Side-chain substitutions in a minibinder designed against a RelE/ParE family toxin

The starting design is a three-helix, 63-residue minibinder that rests its first and third helices against a largely helical surface of its target, a type II toxin-antitoxin system RelE/ParE family toxin from an unclassified Erythrobacter. All structures and binding effects described here are inferred by computation, not measured.

Target sequence: MRLVVRPSVRRDLALIWTDTANRWGIDQADAYVAAINARFGGIADFPSSYPEYRSKRAAFRKAASGEHLIFYVVTADRVEVVRVLHNRMDVDEMLG

Starting binder sequence: MSKKSKAEFIILNIKELDVSSYSKSKQKELQKFLKQGEDMIKNNASKEEMFEFMKKFVKKFLQ

Predicted starting complex, target first:
Amino acid sequence: MRLVVRPSVRRDLALIWTDTANRWGIDQADAYVAAINARFGGIADFPSSYPEYRSKRAAFRKAASGEHLIFYVVTADRVEVVRVLHNRMDVDEMLG
Amino acid sequence: MSKKSKAEFIILNIKELDVSSYSKSKQKELQKFLKQGEDMIKNNASKEEMFEFMKKFVKKFLQ
């Protein structure tokens, strides 16, 4: 299935890469973001295989990668990644 | 290709940030900064140079 990302995800990934590089170095940040990108591929291939998550406003699906959760929705013709959030974040607030 | 950091991918993707809330002046500043990032990639900047760019970018536009 075709996968797209919202502009917010590009901001999320930039922050994740930079924070990881600050903490653990560039090679670790590269590996971490590569794992997230690989999970995007798995989501595109099997969009219904990951758990549902229902927020106050909408239903999402979530897939884990490391310490982050990838939130996405499935439409008739595409998968749309909405956010990539650290698992300690208040997800309902961040998805709102 | 295999030597390139994911910073290159990140830099190319930040061109598509939603900037609707930015002032016209900040949007112009952003475009100049993005041009610098593109030039770094074209000129085979090191991964350390790209990391320094990303630190500045995050501080200026994402914080």

Target residues are always labelled as such; all others belong to the binder. Ala7, Ile10, Phe51 and Met54 gather around target Trp17. To one side, Asn13, Glu16 and Leu17 meet target Arg10, while Val58 and Leu62 lie against target Leu15. To the other, Ser5 and Lys6 hydrogen-bond to target Asp30, and Lys47 forms a salt bridge with target Asp27.

1. With alanine in place of Leu17, predicted binding is much weaker than for the starting design, which remains the current lead. Leu17, in the loop after helix 1, lies against target Arg10 and Arg11, and the variant cannot be placed reliably on the target. A methyl group is probably too short to cover the nonpolar stems of these arginines.

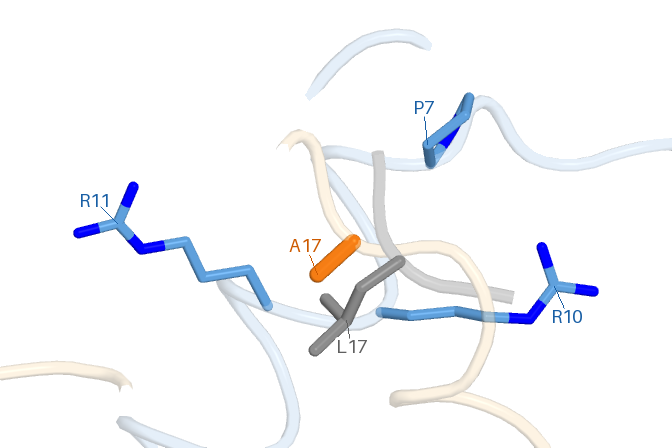
Alanine (orange) in place of Leu17 (gray), with target Pro7, Arg10 and Arg11 in blue. These views use one predicted model apiece and draw its polar contacts as dashes; a bond that most other predictions lack is treated as absent in the text.

2. A variant with alanine in place of Lys6 and glutamine in place of Lys55 ranks lower than the current lead. In helix 1, Ala6 keeps the backbone hydrogen bond to target Asp30 and touches target Val33 instead of Ala34. In helix 3, Gln55 gains a hydrogen bond to target Asn22. However, Ser5 and Asn13 lose their hydrogen bonds to the target, which may outweigh that gain.

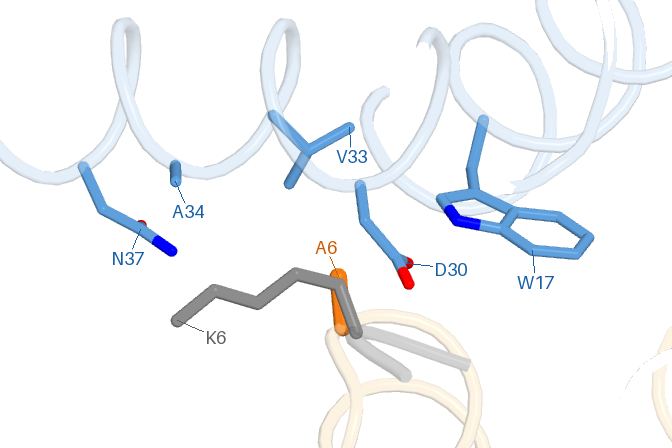
Alanine in place of Lys6, near target Asp30, Val33 and Ala34.

3. Serine in place of Phe51 is expected to reduce affinity sharply. The phenylalanine ring projects from helix 3 onto target Trp17, Ala21, Asn22 and Ile26, and without it no dependable binding mode emerges. A small polar side chain presumably leaves this mostly hydrophobic patch unfilled.

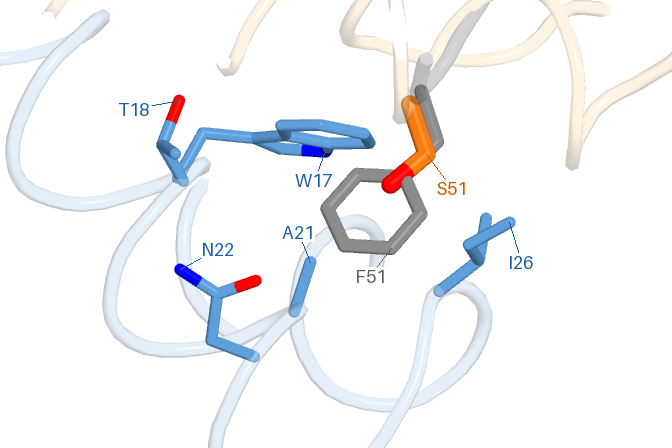
Serine in place of Phe51, with target Trp17, Ala21, Asn22 and Ile26.

4. Aspartate in place of Glu16, together with arginine in place of Lys47, leaves predicted binding about the same, and neither is retained. Both preserve charge, and their respective salt bridges to target Arg10 and Asp27 persist. These pairings appear to tolerate a change in side-chain length.

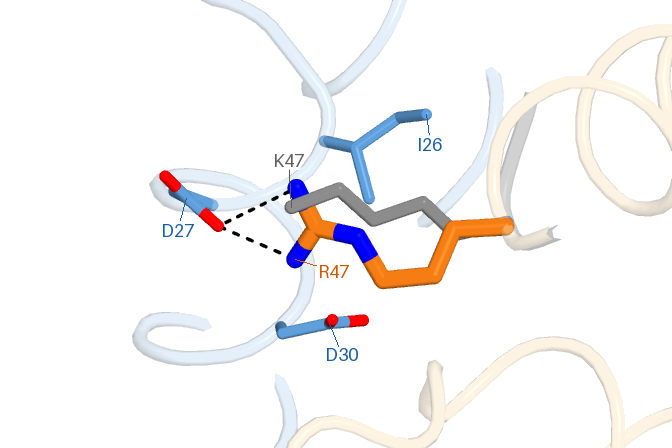
Arginine in place of Lys47, beside target Ile26, Asp27 and Asp30.

5. With valine in place of Leu34 and arginine in place of Lys47, the variant ranks about level with the current lead, which stands. Position 34, in helix 2, has no consistent target contact with either residue. Arg47 again does what lysine does at target Ile26 and Asp27. Glu16 loses its salt bridge without evident net cost.

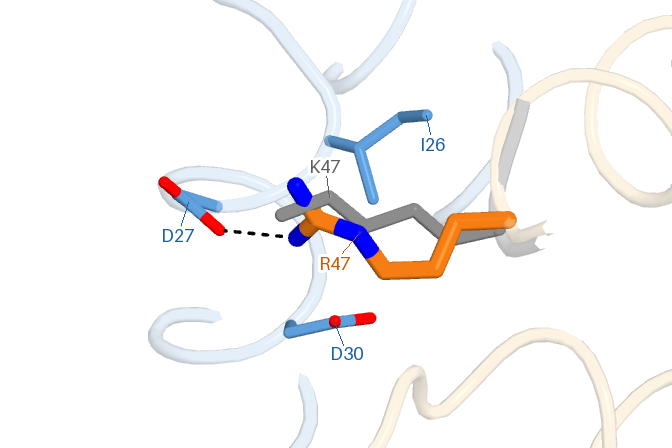
Target Ile26, Asp27 and Asp30 around arginine in place of Lys47.

6. The modelled interaction gets stronger with leucine in place of Met54 and glutamine in place of Lys55, and this variant becomes the current lead. Leu54 stays against target Trp17 but gives up methionine's contact with target Ala14. Gln55 hydrogen-bonds to target Asn22, which lysine only grazes. Either the less flexible leucine or the amide pairing could help, although the same hydrogen bond is not enough in variant 2.

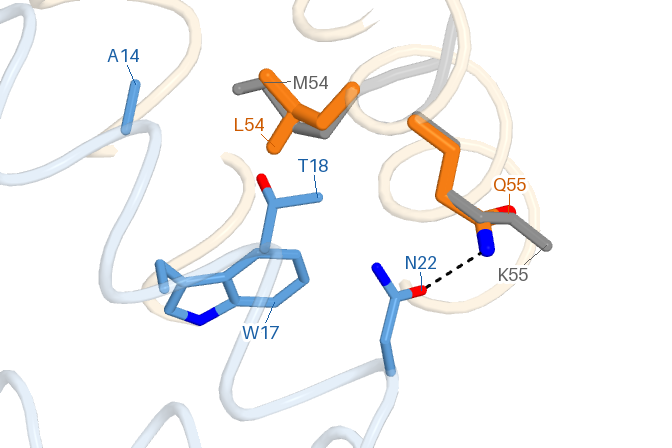
Leucine in place of Met54 and glutamine in place of Lys55, with target Ala14, Trp17, Thr18 and Asn22.

7. A variant with alanine in place of Lys6 and isoleucine in place of Leu17 outperforms the current lead in silico and replaces it. Ala6 retains contact with target Asp30 and Val33 but not Ala34, while Ile17 covers the same arginines as leucine. The Ala7 backbone gains a hydrogen bond to target Asp30, and Asn13 loses its bond to target Arg10. Helix 1 may settle more favorably, but Ala6 also occurs in the lower-ranked variant 2, and neither substitution can be credited alone.

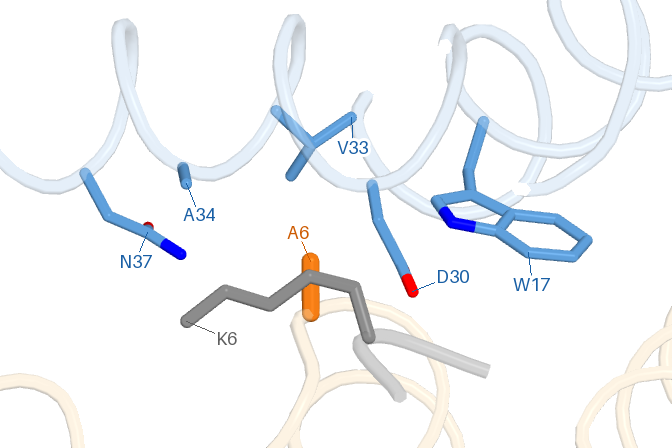
Alanine in place of Lys6, with target Trp17, Asp30, Val33 and Ala34.

8. Methionine in place of Phe51, combined with isoleucine in place of Leu54, makes predicted binding far weaker. Both original residues press against target Trp17, and the variant has no well-defined position on the target. Hydrophobicity alone seems insufficient here: the lost flat ring, the altered branching at position 54, or both may spoil the fit.

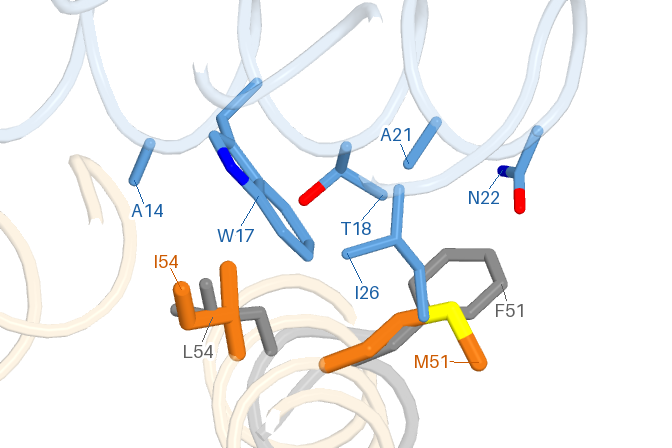
Methionine in place of Phe51 and isoleucine in place of Leu54, near target Trp17, Ala21 and Ile26.

9. The ranking hardly moves with valine in place of Leu54 and leucine in place of Phe57, so the current lead is kept. Val54 still reaches target Trp17, whereas Leu57 loses phenylalanine's contact with target Ala14, and several helix 1 contacts rearrange. Since valine is β-branched like isoleucine, its tolerance suggests that losing Phe51 is the larger problem in variant 8.

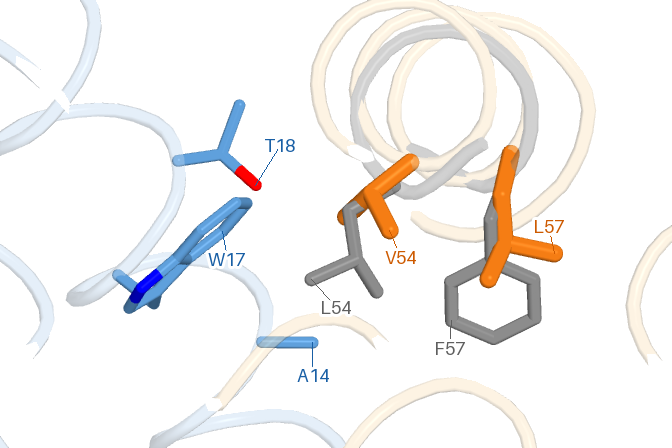
Valine in place of Leu54 and leucine in place of Phe57, with target Ala14, Trp17 and Thr18.

10. With leucine in place of Ala6 and arginine in place of Ile10, the design ranks far lower. No reliable complex is predicted. Ile10 normally sits against target Leu13, Ala14 and Trp17, a nonpolar surface where burying a charge is likely to be costly. The bulkier Leu6 could also crowd target Asp30 and Val33.

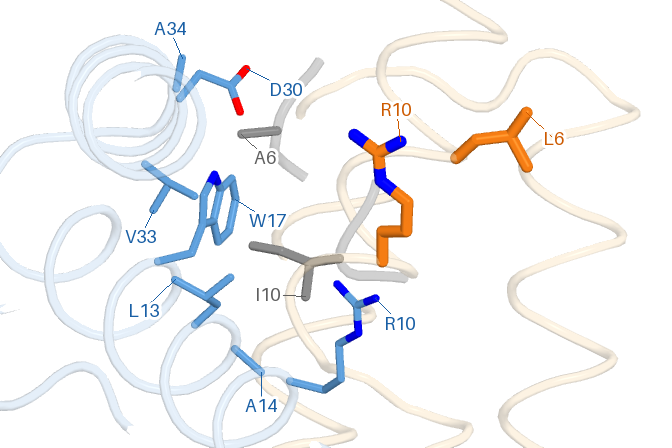
Arginine in place of Ile10 and leucine in place of Ala6, overlaid on the earlier design's pose, with target Leu13, Ala14, Trp17 and Asp30.

11. Glycine in place of Ala7 and aspartate in place of Glu16 are together expected to reduce affinity greatly. Gly7 keeps the backbone hydrogen bond to target Asp30 but has no methyl group to lay against target Trp17. Asp16 maintains its salt bridge and is tolerated in variant 4. Glycine is therefore the likelier cause, through lost packing or a less stable helix.

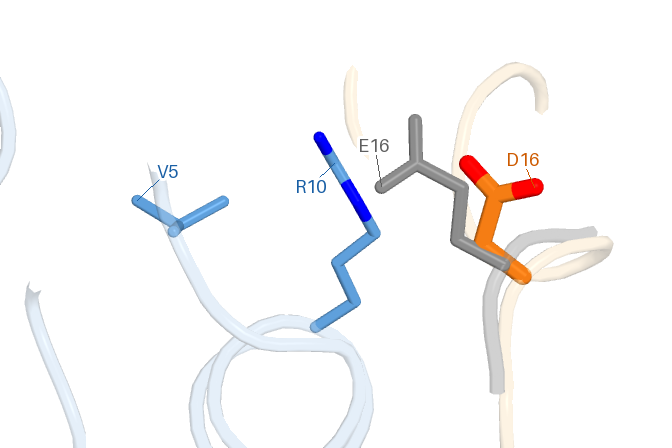
Aspartate in place of Glu16, with target Val5 and Arg10.

12. A variant with threonine in place of Ser5 and glutamate in place of Ser20 underperforms in silico. Both are loop positions: before and after, residue 5 only brushes target Asp30 and residue 20 makes no lasting contact. The effect may be indirect, since Ala6 loses its backbone hydrogen bond to target Asp30, and Glu16 and Glu48 lose packing against target Arg10 and Ile26, respectively.

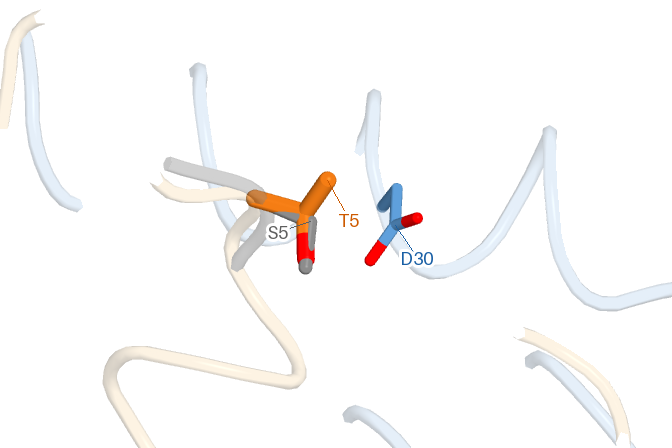
Threonine in place of Ser5, beside target Asp30.

13. Leucine in place of Phe9 is expected to enhance affinity and is carried into the current lead. From helix 1, phenylalanine skims target Arg10 and Asn37, and leucine skims only the latter. No new contact appears and Ala6 loses its backbone hydrogen bond, so the contacts do not explain the gain.

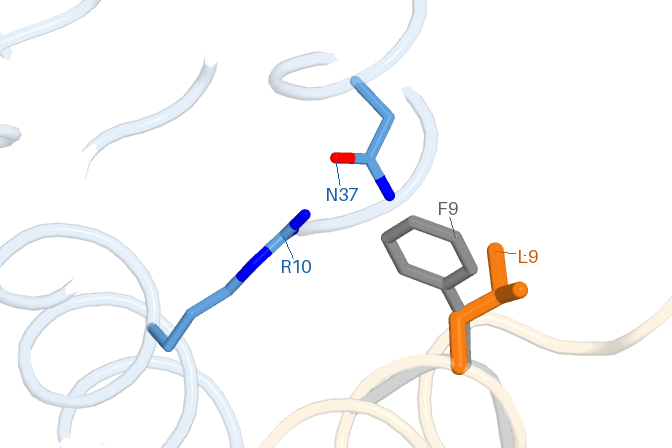
Leucine in place of Phe9, with target Arg10 and Asn37.

14. Predicted binding is essentially unchanged with aspartate in place of Glu16 and glycine in place of Asn44, and neither is adopted. Loop position 44 stays off the interface. Asp16 here loses the salt bridge and only grazes target Pro7 and Arg10, which suggests, as does variant 5, that this ion pair contributes little.

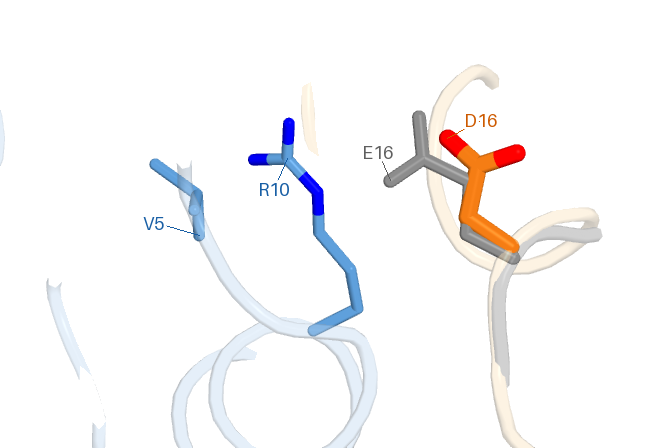
Target Val5 and Arg10 beside aspartate in place of Glu16.

15. With threonine in place of Leu54 and arginine in place of Gln55, the modelled interaction gets much weaker. The original residues engage target Trp17 and Asn22, respectively, and the variant finds no convincing placement. Valine, similar in shape to threonine, is tolerated in variant 9, so a hydroxyl beside the target's indole ring may be unfavorable. Arg55 could also contribute.

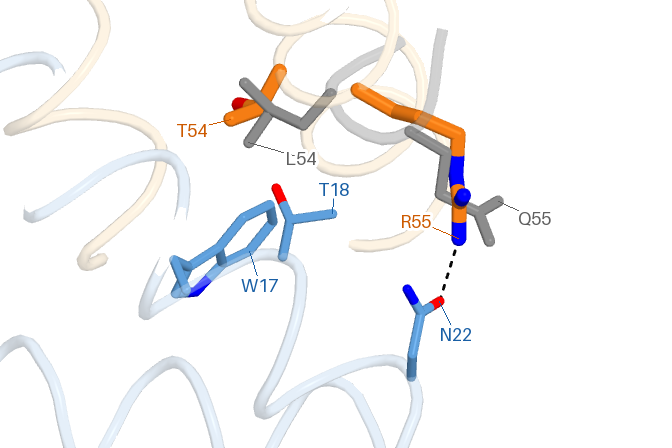
Threonine in place of Leu54 and arginine in place of Gln55, with target Trp17, Thr18 and Asn22.

16. Threonine in place of Ser5, on its own, ranks about even with the current lead and is not kept. Either small hydroxyl-bearing residue makes only glancing contact with target Asp30. This points to Glu20, or the combination, as the liability in variant 12, although position 9 now differs.

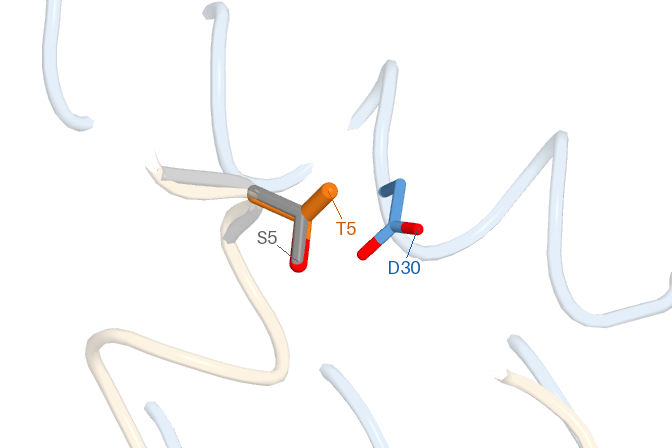
Target Asp30 next to threonine in place of Ser5.

17. The variant with asparagine in place of Ala6 and isoleucine in place of Leu62 underperforms substantially in silico. Asn6 adds contact with target Ala34 and a hydrogen bond to target Asn37, but Ile10 loses contact with target Leu13. At the end of helix 3, Ile62 still touches target Arg11, yet lacks leucine's backbone hydrogen bond to it and its packing against target Leu15. These losses plausibly outweigh the gains, and either substitution could be responsible.

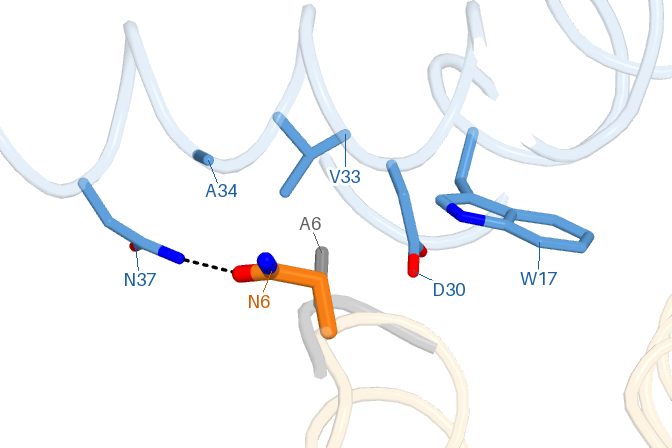
Asparagine in place of Ala6, with target Asp30, Val33, Ala34 and Asn37.

18. Predicted binding is far weaker with glutamine in place of Val58 and aspartate in place of Leu62. Val58 rests on target Leu15 and Thr18, and Leu62 on target Arg11 and Leu15; the variant yields no trustworthy bound arrangement. Although aspartate could in principle pair with arginine, polar residues probably make a poor cover for target Leu15.

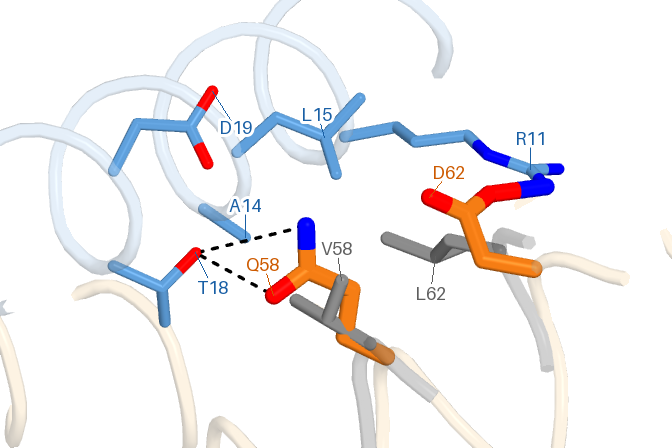
Glutamine in place of Val58 and aspartate in place of Leu62, near target Arg11, Leu15 and Thr18.

19. Glutamate in place of Phe33 has little effect on the ranking, and the current lead is unchanged. Neither residue at this helix 2 position engages the target consistently, which may explain why so large a chemical change matters so little to predicted binding.

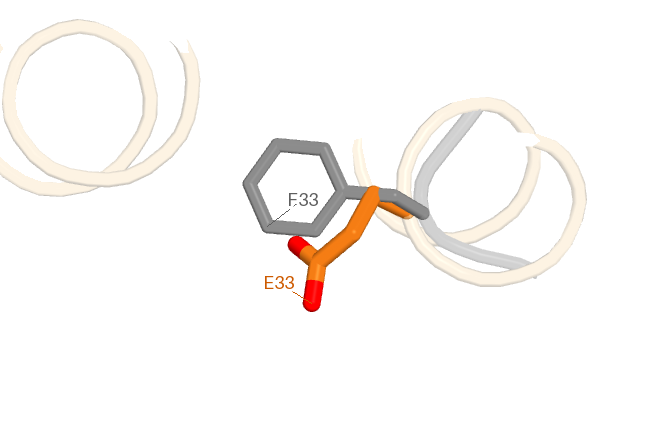
Glutamate in place of Phe33, with no target residue near enough to be drawn.

The best design overall is variant 13, which ranks far higher than the starting design. It carries alanine in place of Lys6, leucine in place of Phe9, isoleucine in place of Leu17, leucine in place of Met54 and glutamine in place of Lys55.

Final binder sequence: MSKKSAAELIILNIKEIDVSSYSKSKQKELQKFLKQGEDMIKNNASKEEMFEFLQKFVKKFLQ

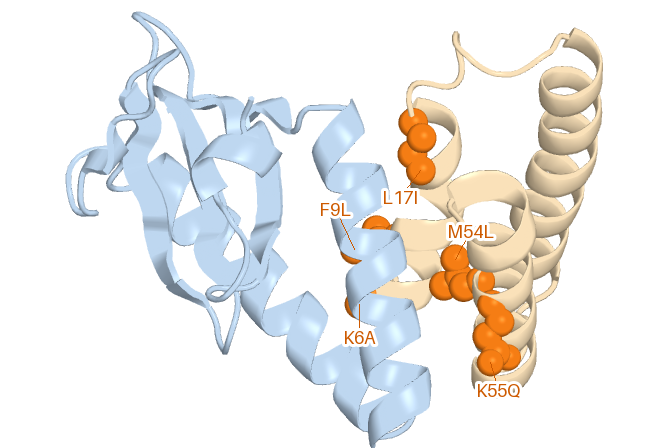
The final complex, with the target in pale blue, the binder in pale orange and side chains that differ from the start as orange spheres.

The predictions favor a closely fitted nonpolar cluster around target Trp17: an aromatic ring at binder position 51, alanine at 7, isoleucine at 10, and leucine or valine at 54. They also favor leucine or isoleucine at 17 against target Arg10 and Arg11, and Val58 and Leu62 over target Leu15. At the rim, leucine is preferred to phenylalanine at 9, while Ala6 and Gln55 are supported only in combination with other substitutions. Charged contacts appear more forgiving: lysine or arginine at 47 pairs with target Asp27, and the salt bridge from position 16 seems dispensable. The predictions most directly disfavor small side chains at 17 and 51. Paired substitutions also argue against glycine at 7 and polar or charged residues at 10, 54, 58 and 62, and suggest that an added hydrogen bond need not repay lost hydrophobic packing.